The target is an ArsR/SmtB family transcription factor from Oceanospirillales.

Target sequence: MTENQLQSDTPTFGTEAARLFRCLGDSTRLSLMLLIQEQGELCVCELTEALQLSQPKISRHLAQLRQCGLVEDRRQGQWVFYRLPDSLPGWMGRVLAATAAGQARMIEPAIQRLEVMQNRPERCC

Starting minibinder: MSRAMRLLISYAEKALRRARRRRRRRRLGPGERALIRKIRRVAASIDRRSPDYYVIKYGSRVFIRALRSGRLRGRRAARRFLRRLRNVGQ

Folding the sequences together gives this model.
Amino acid sequence: MTENQLQSDTPTFGTEAARLFRCLGDSTRLSLMLLIQEQGELCVCELTEALQLSQPKISRHLAQLRQCGLVEDRRQGQWVFYRLPDSLPGWMGRVLAATAAGQARMIEPAIQRLEVMQNRPERCC
Amino acid sequence: MSRAMRLLISYAEKALRRARRRRRRRRLGPGERALIRKIRRVAASIDRRSPDYYVIKYGSRVFIRALRSGRLRGRRAARRFLRRLRNVGQ
């Protein structure tokens, strides 16, 4: 077979947008994104409490989100906080806001658990 | 960026600055209450077919909750969300 497929000038299909949607195509990772957007930043302990999932599962999904560029971590003393990057494309911010508005029930129980959670880490700048 | 989005961002920014200055008081001041009413009007008037409909509805909820809670954590979250909104459509 010739190398016609290697000679294509078209951009690789599935670049930035498709990659980001594939990363969001998991209910846990989508919930994490909606929670982090809502709260600004969260640590693993808060996310395990909010979603009622094990710490290893939460950490694995956060690593996947970080690898695809949807979250970044911020270290402050002993704490690691996850937040949406300032470089997040504006259109992705619109997608997440629309999802939060249309699917508010998805994270409502998690938000309630965070509201009453004890011993949440103190944030500083 | 739509006019409604510009208004939301402007009102939210002003309201968060006022909330920051009142630090020790937990109750909303008159200026903050007026800005919340303006934010609500933007959300109530946005056309369901607007490409900004969900962003306006969600954003208004975020900003009002942050102002009413009086918590530093809530205001920080709202400021980060506001910064991302400023980048929308860029």

All structures and outcomes here are computed predictions, and none has been tested experimentally.

## Y58V/G89A

Predicted binding affinity following Y58V/G89A turns out higher. The starting binder cannot be placed reliably on the target, but this variant settles with V58, in its third helix, against target A97 and A101. These alanines may accommodate a compact hydrophobic side chain more easily than a tyrosine ring. Binder A89 makes no consistent contact, though it could steady the end of the fourth helix, so neither replacement can take sole credit. The variant becomes the current lead.

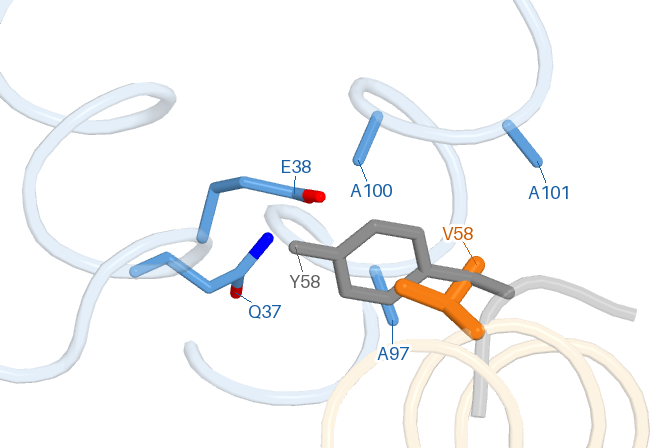
Y58V near target Q37, E38, A97, A100 and A101, with the old side chain in gray, the new one in orange and target residues in blue. In every panel, a dashed line is a polar contact in that particular model; the text counts only contacts that most of the models share.

## R61H/V88Q

Scoring R61H/V88Q suggests much poorer binding to the target, with no dependable binding arrangement. In the current lead, R61 on the third helix forms a salt bridge with target E38, while V88 on the fourth rests against target R94 and makes a backbone hydrogen bond to it. Histidine is shorter than arginine and mostly neutral, and glutamine is more polar than valine, so either replacement could be responsible.

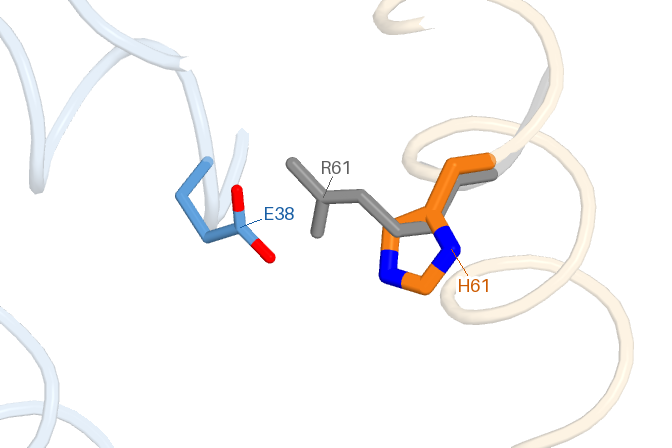
R61H beside target E38, with the variant overlaid on the current lead's pose.

## R61E/R83E

The R61E/R83E variant shows far poorer predicted binding and has no well-defined position on the target. Binder R61 pairs with target E38, and binder R83, on the fourth helix, with target D86. Reversing both charges would set acid against acid at each site, a likely cause of the decline, although the two effects cannot be separated.

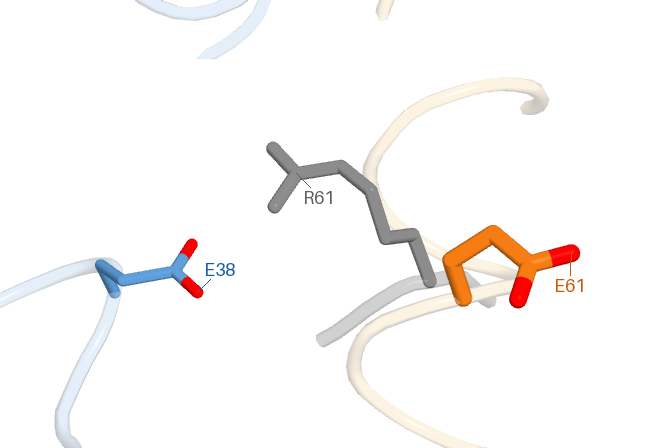
R61E and target E38.

## G74S

Probably, G74S leaves the binder binding the target about as tightly as predicted before. Neither residue at this fourth-helix position touches the target consistently. Elsewhere, binder V88 gains contact with target G90, while V58 loses target A101, V62 loses target E38, and R79 loses its hydrogen bond to the backbone of target C125. These shifts bring no clear net benefit, and the current lead keeps its glycine.

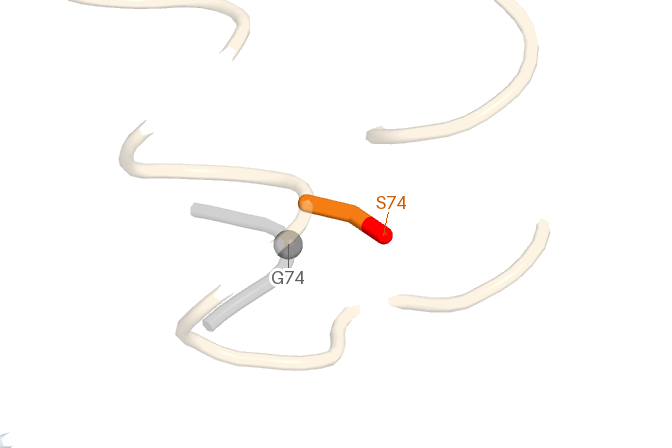
G74S, with no target residue close enough to be drawn.

## V62I

Binding affinity following V62I is computed to be higher. Binder V62, in the third helix, lies against target E38, and isoleucine keeps that contact while also reaching Q37. Its extra carbon plausibly covers more of the nonpolar stems of these polar side chains. Binder R84 also gains a hydrogen bond to target Q37, while V88 gives up its backbone hydrogen bond to target R94. I62 joins V58 and A89 in the current lead.

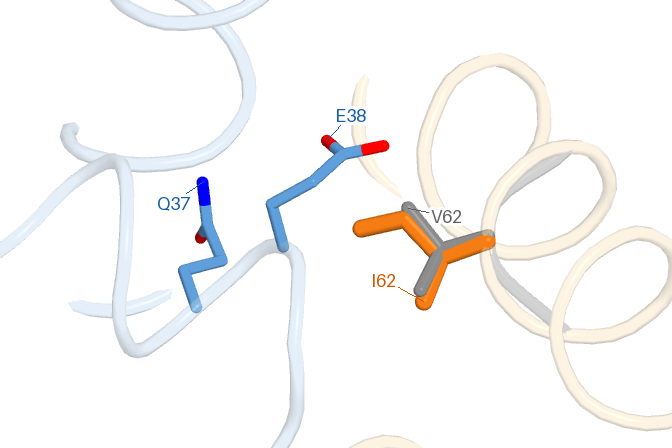
V62I beside target Q37 and E38.

## V42I

Scoring V42I suggests much poorer binding to the target, and the model no longer places the binder with confidence. V42 sits in the binder's second helix and has no regular contact with the target, so the interface does not explain the result. The larger side chain may disturb how the binder's own helices fit together.

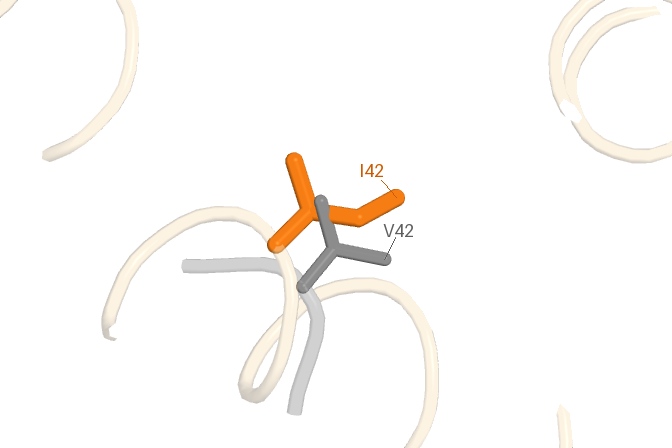
V42I overlaid on the current lead's pose, with no target residue close enough to be drawn.

## R83M

The R83M variant shows better predicted binding. Binder R83 lies against target D86 and forms a salt bridge with it, whereas methionine only grazes that residue. Binder V58 also loses contact with target A97. These losses do not account for an improvement. One possibility is that removing a charge eases repulsion within the arginine-rich fourth helix. M83 is carried forward in the current lead.

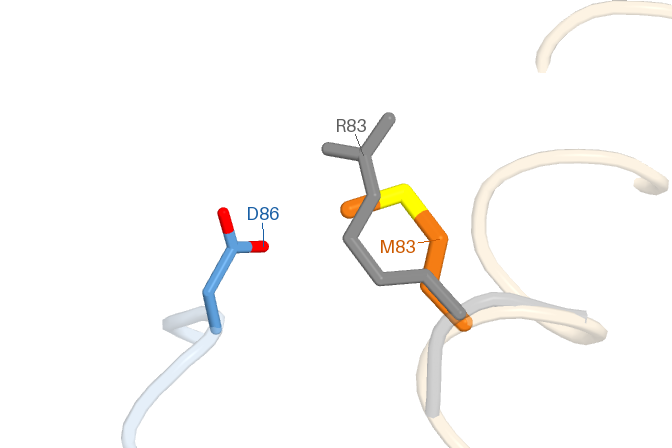
R83M beside target D86.

## S69R/M83R

Probably, S69R/M83R leaves the binder binding the target less tightly, according to the model. Binder S69, in the third helix, has no lasting target contact, and arginine there only brushes target E38 and Q39. The restored R83 lies against target D86 without recovering its salt bridge. Binder V58 regains target A97 and L72 meets target R123, but these gains do not compensate. Added positive charge without new ion pairs may be the cost, and either replacement could contribute.

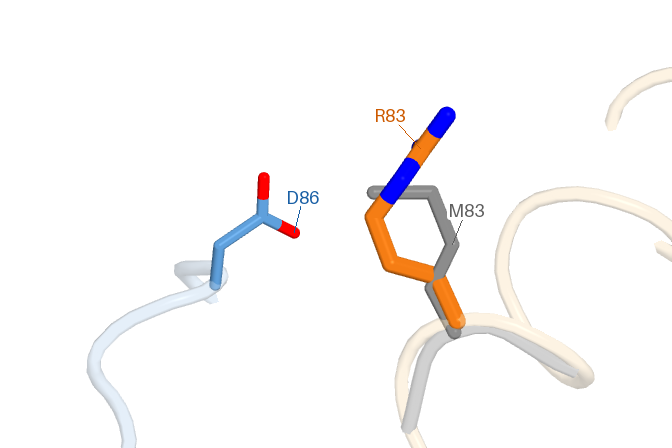
M83R beside target D86.

## R61A/R65H

Predicted binding affinity following R61A/R65H turns out far lower, and no reliable complex emerges. Binder R61 and R65 sit a turn apart on the third helix, and both form salt bridges with target E38. Alanine cannot make such a bond, and histidine is a short, weakly charged substitute. The result fits E38 being an important anchor, without showing which arginine matters more.

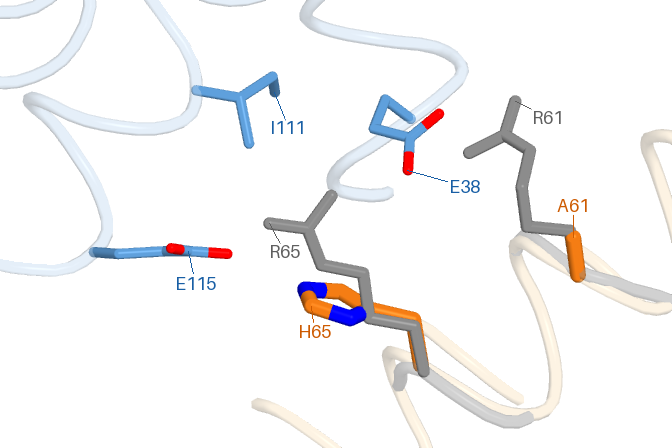
R61A/R65H overlaid on the current lead's pose, near target E38, I111 and E115.

## V55Y/V58M

Scoring V55Y/V58M suggests much poorer binding to the target, with the binder's placement left uncertain. The two third-helix valines lie along one target helix, V55 against R94 and V58 against A101. Both replacements are larger and may hold the helices apart. That would agree with the earlier lack of a stable arrangement with tyrosine at 58, though neither position has been changed alone.

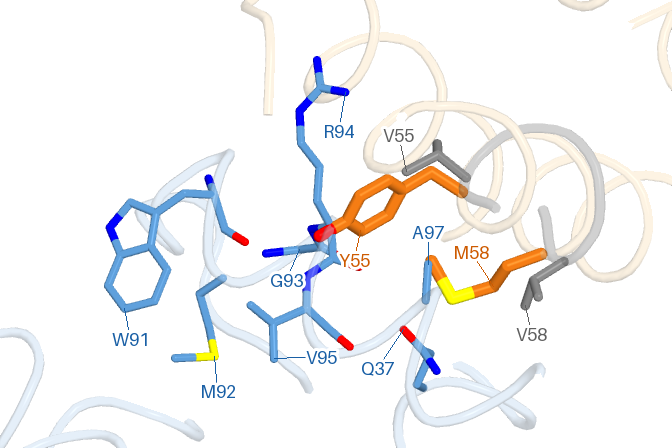
V55Y/V58M overlaid on the current lead's pose, near target Q37, W91, G93, R94 and A97.

## G74S with I62 and M83

The G74S variant, now built on a lead containing I62 and M83, shows poorer predicted binding. Serine touches target C125, where glycine makes no steady contact, and binder V58 regains target A97. However, binder R73 loses its contacts with target R120 and R123. Although this relieves a like-charge approach to R120, the lost packing may matter more. A replacement that is neutral in one background can thus be costly in another, and G74 stays.

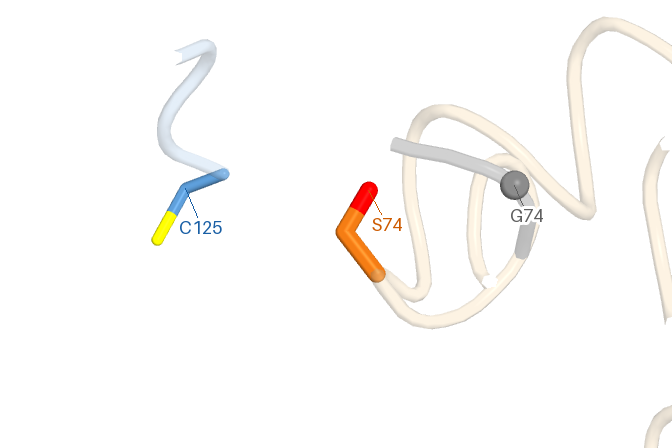
G74S and target C125, with the current lead overlaid on the variant's pose.

## A77T

Probably, A77T leaves the binder binding the target far less tightly in the prediction. Binder A77, in the fourth helix, only skims target Q39 and G40. Threonine rests against Q39 and hydrogen bonds to its backbone, and binder V58 again picks up target A97. These added contacts do not explain the drop. Threonine's branched side chain is less suited to a helix than alanine and may be awkward so near the target loop.

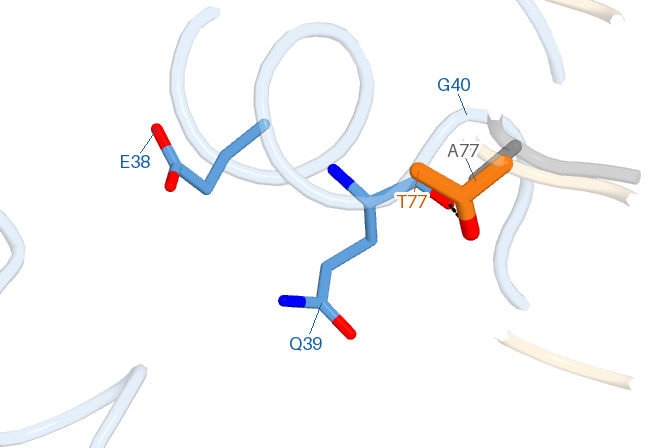
A77T beside target E38, Q39 and G40.

## R65Y

Computed binding affinity following R65Y turns out far lower, and the binder has no convincing position on the target. Tyrosine is long but uncharged, so it cannot reproduce the salt bridge from binder R65 to target E38. This single replacement shows that keeping R61 is not enough, and suggests that position 65 needs the charge, the flexible reach of arginine, or both.

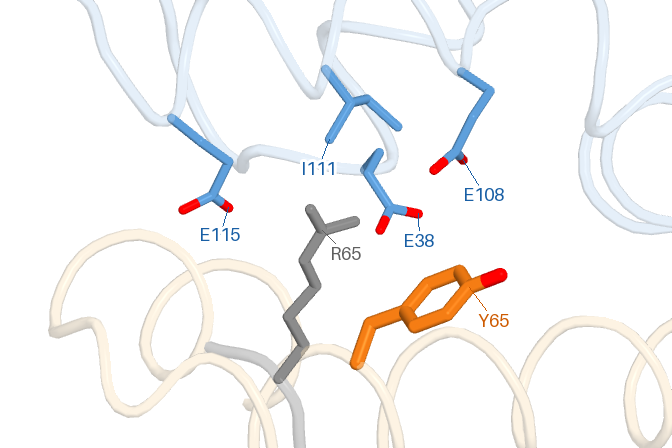
R65Y near target E38, E108, I111 and E115.

## R65V/A77L

Scoring R65V/A77L suggests much poorer binding to the target, again without a settled arrangement. Valine removes the charge that binder R65 offers target E38, and leucine adds bulk where binder A77 just meets target Q39 and G40. Leucine is a good helix former, so any harm at 77 that it shares with threonine would more likely come from size. Losing R65 could, however, explain the whole result.

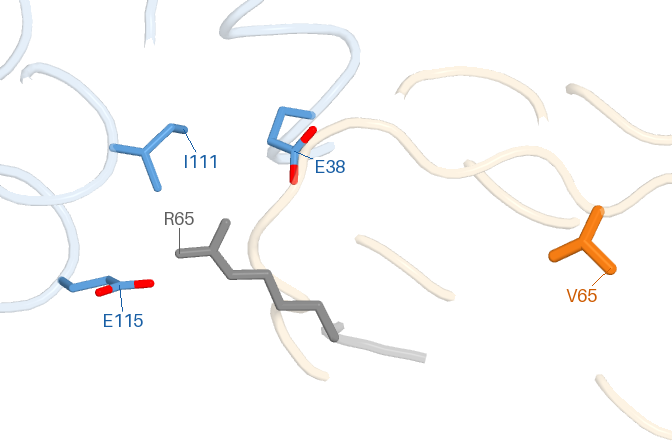
R65V overlaid on the current lead's pose, near target E38, I111 and E115.

## Y54D

The Y54D variant shows far poorer predicted binding. Binder Y54, early in the third helix, covers target A97, A98 and A101. Aspartate still reaches A98 and A101 but loses A97, and binder I62 loses contact with target Q37. The alanine patch offers nothing to offset a negative charge, so it probably suits the broad aromatic ring much better.

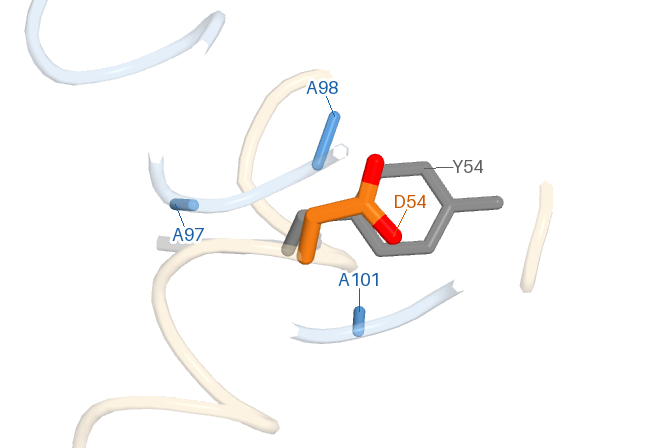
Y54D against target A97, A98 and A101.

## S69R

Probably, S69R leaves the binder binding the target much less tightly, and the model finds no trustworthy placement. Binder S69 has no steady target contact to lose, so the cause is unclear. Another arginine on a highly positive binder may be unfavorable, but the same replacement does less damage alongside M83R, which argues against total charge as the whole explanation.

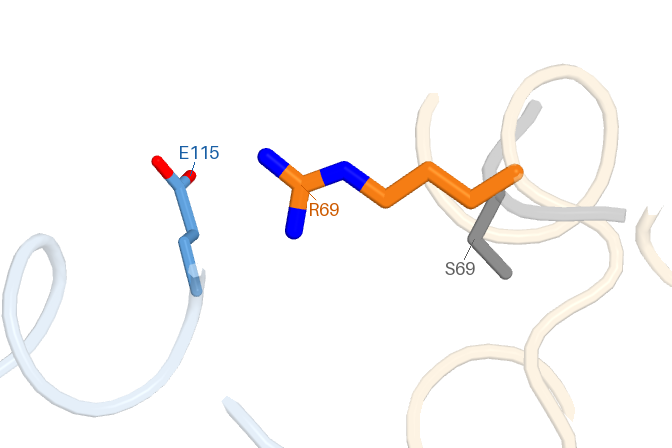
S69R overlaid on the current lead's pose, near target E115.

## D52N/V88L

Predicted binding affinity following D52N/V88L turns out far lower, with no clearly defined complex. Both positions engage target R94: D52 forms a salt bridge from the start of the binder's third helix, and V88 leans against it from the fourth. Asparagine keeps roughly the shape of aspartate but drops the charge, and leucine needs more room than valine. Either could unsettle the fit around R94.

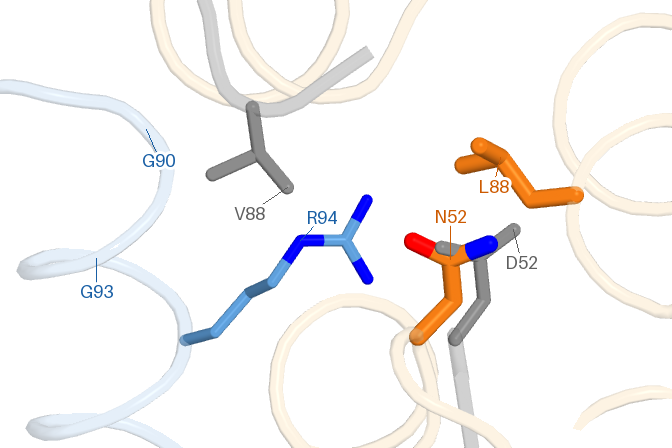
D52N/V88L overlaid on the current lead's pose, near target G90, G93 and R94.

## The resulting design

The best design overall carries Y58V/V62I/R83M/G89A. It is predicted to bind far better than the starting binder, and its interface is modelled with confidence.

Final sequence: MSRAMRLLISYAEKALRRARRRRRRRRLGPGERALIRKIRRVAASIDRRSPDYYVIKVGSRIFIRALRSGRLRGRRAARRFLMRLRNVAQ

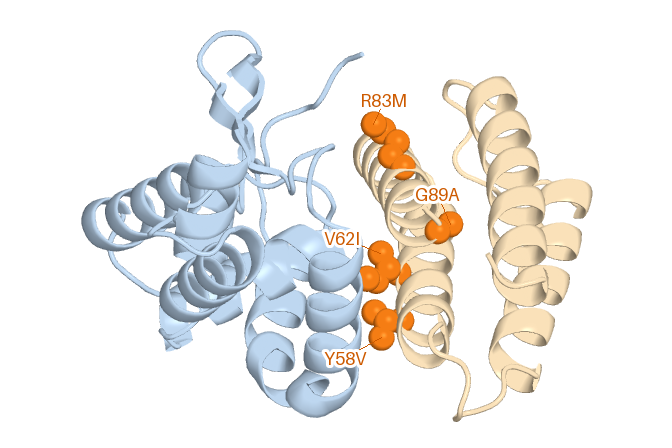
The final complex, with the target in pale blue, the binder in pale orange and side chains that differ from the start as orange spheres.

## What this target wants

The predictions favor a binder whose third helix pairs positive charges with target E38 and lays nonpolar side chains over target A97, A98 and A101. At E38, that means arginines at binder 61 and 65, with I62 spanning target Q37 and E38. The evidence is firmest for R65, since R61 is only ever replaced in combination. The alanine patch takes an aromatic residue at binder 54 and appears to prefer a compact valine at 58. Target R94 is held by an acid at binder 52, valines at 55 and 88, and a backbone hydrogen bond from P51, although none of these is tested alone.

The fourth helix extends the modelled interface. Binder R76 forms a salt bridge with target E41 and hydrogen bonds to the backbone of target C124 and C125. Binder R80 pairs with target D86 and hydrogen bonds to the backbone of target L84. Binder L72 rests on target C124, R73 on target R120 and R123, and R84 on target L84. These binder residues are never replaced, and R73, R76 and R80 also lie near target arginines, so they may not be optimal. At binder 83, the predictions prefer methionine to arginine despite the lost salt bridge.

The predictions argue against removing the charges that face target E38, putting an acid on the alanine patch, or enlarging binder 55 and 58 together. They also favor keeping binder V42, S69, G74 and A77, where larger residues fare worse in the final or preceding background even though the originals make little or no target contact. An added contact or hydrogen bond is not in itself a sign of better predicted binding.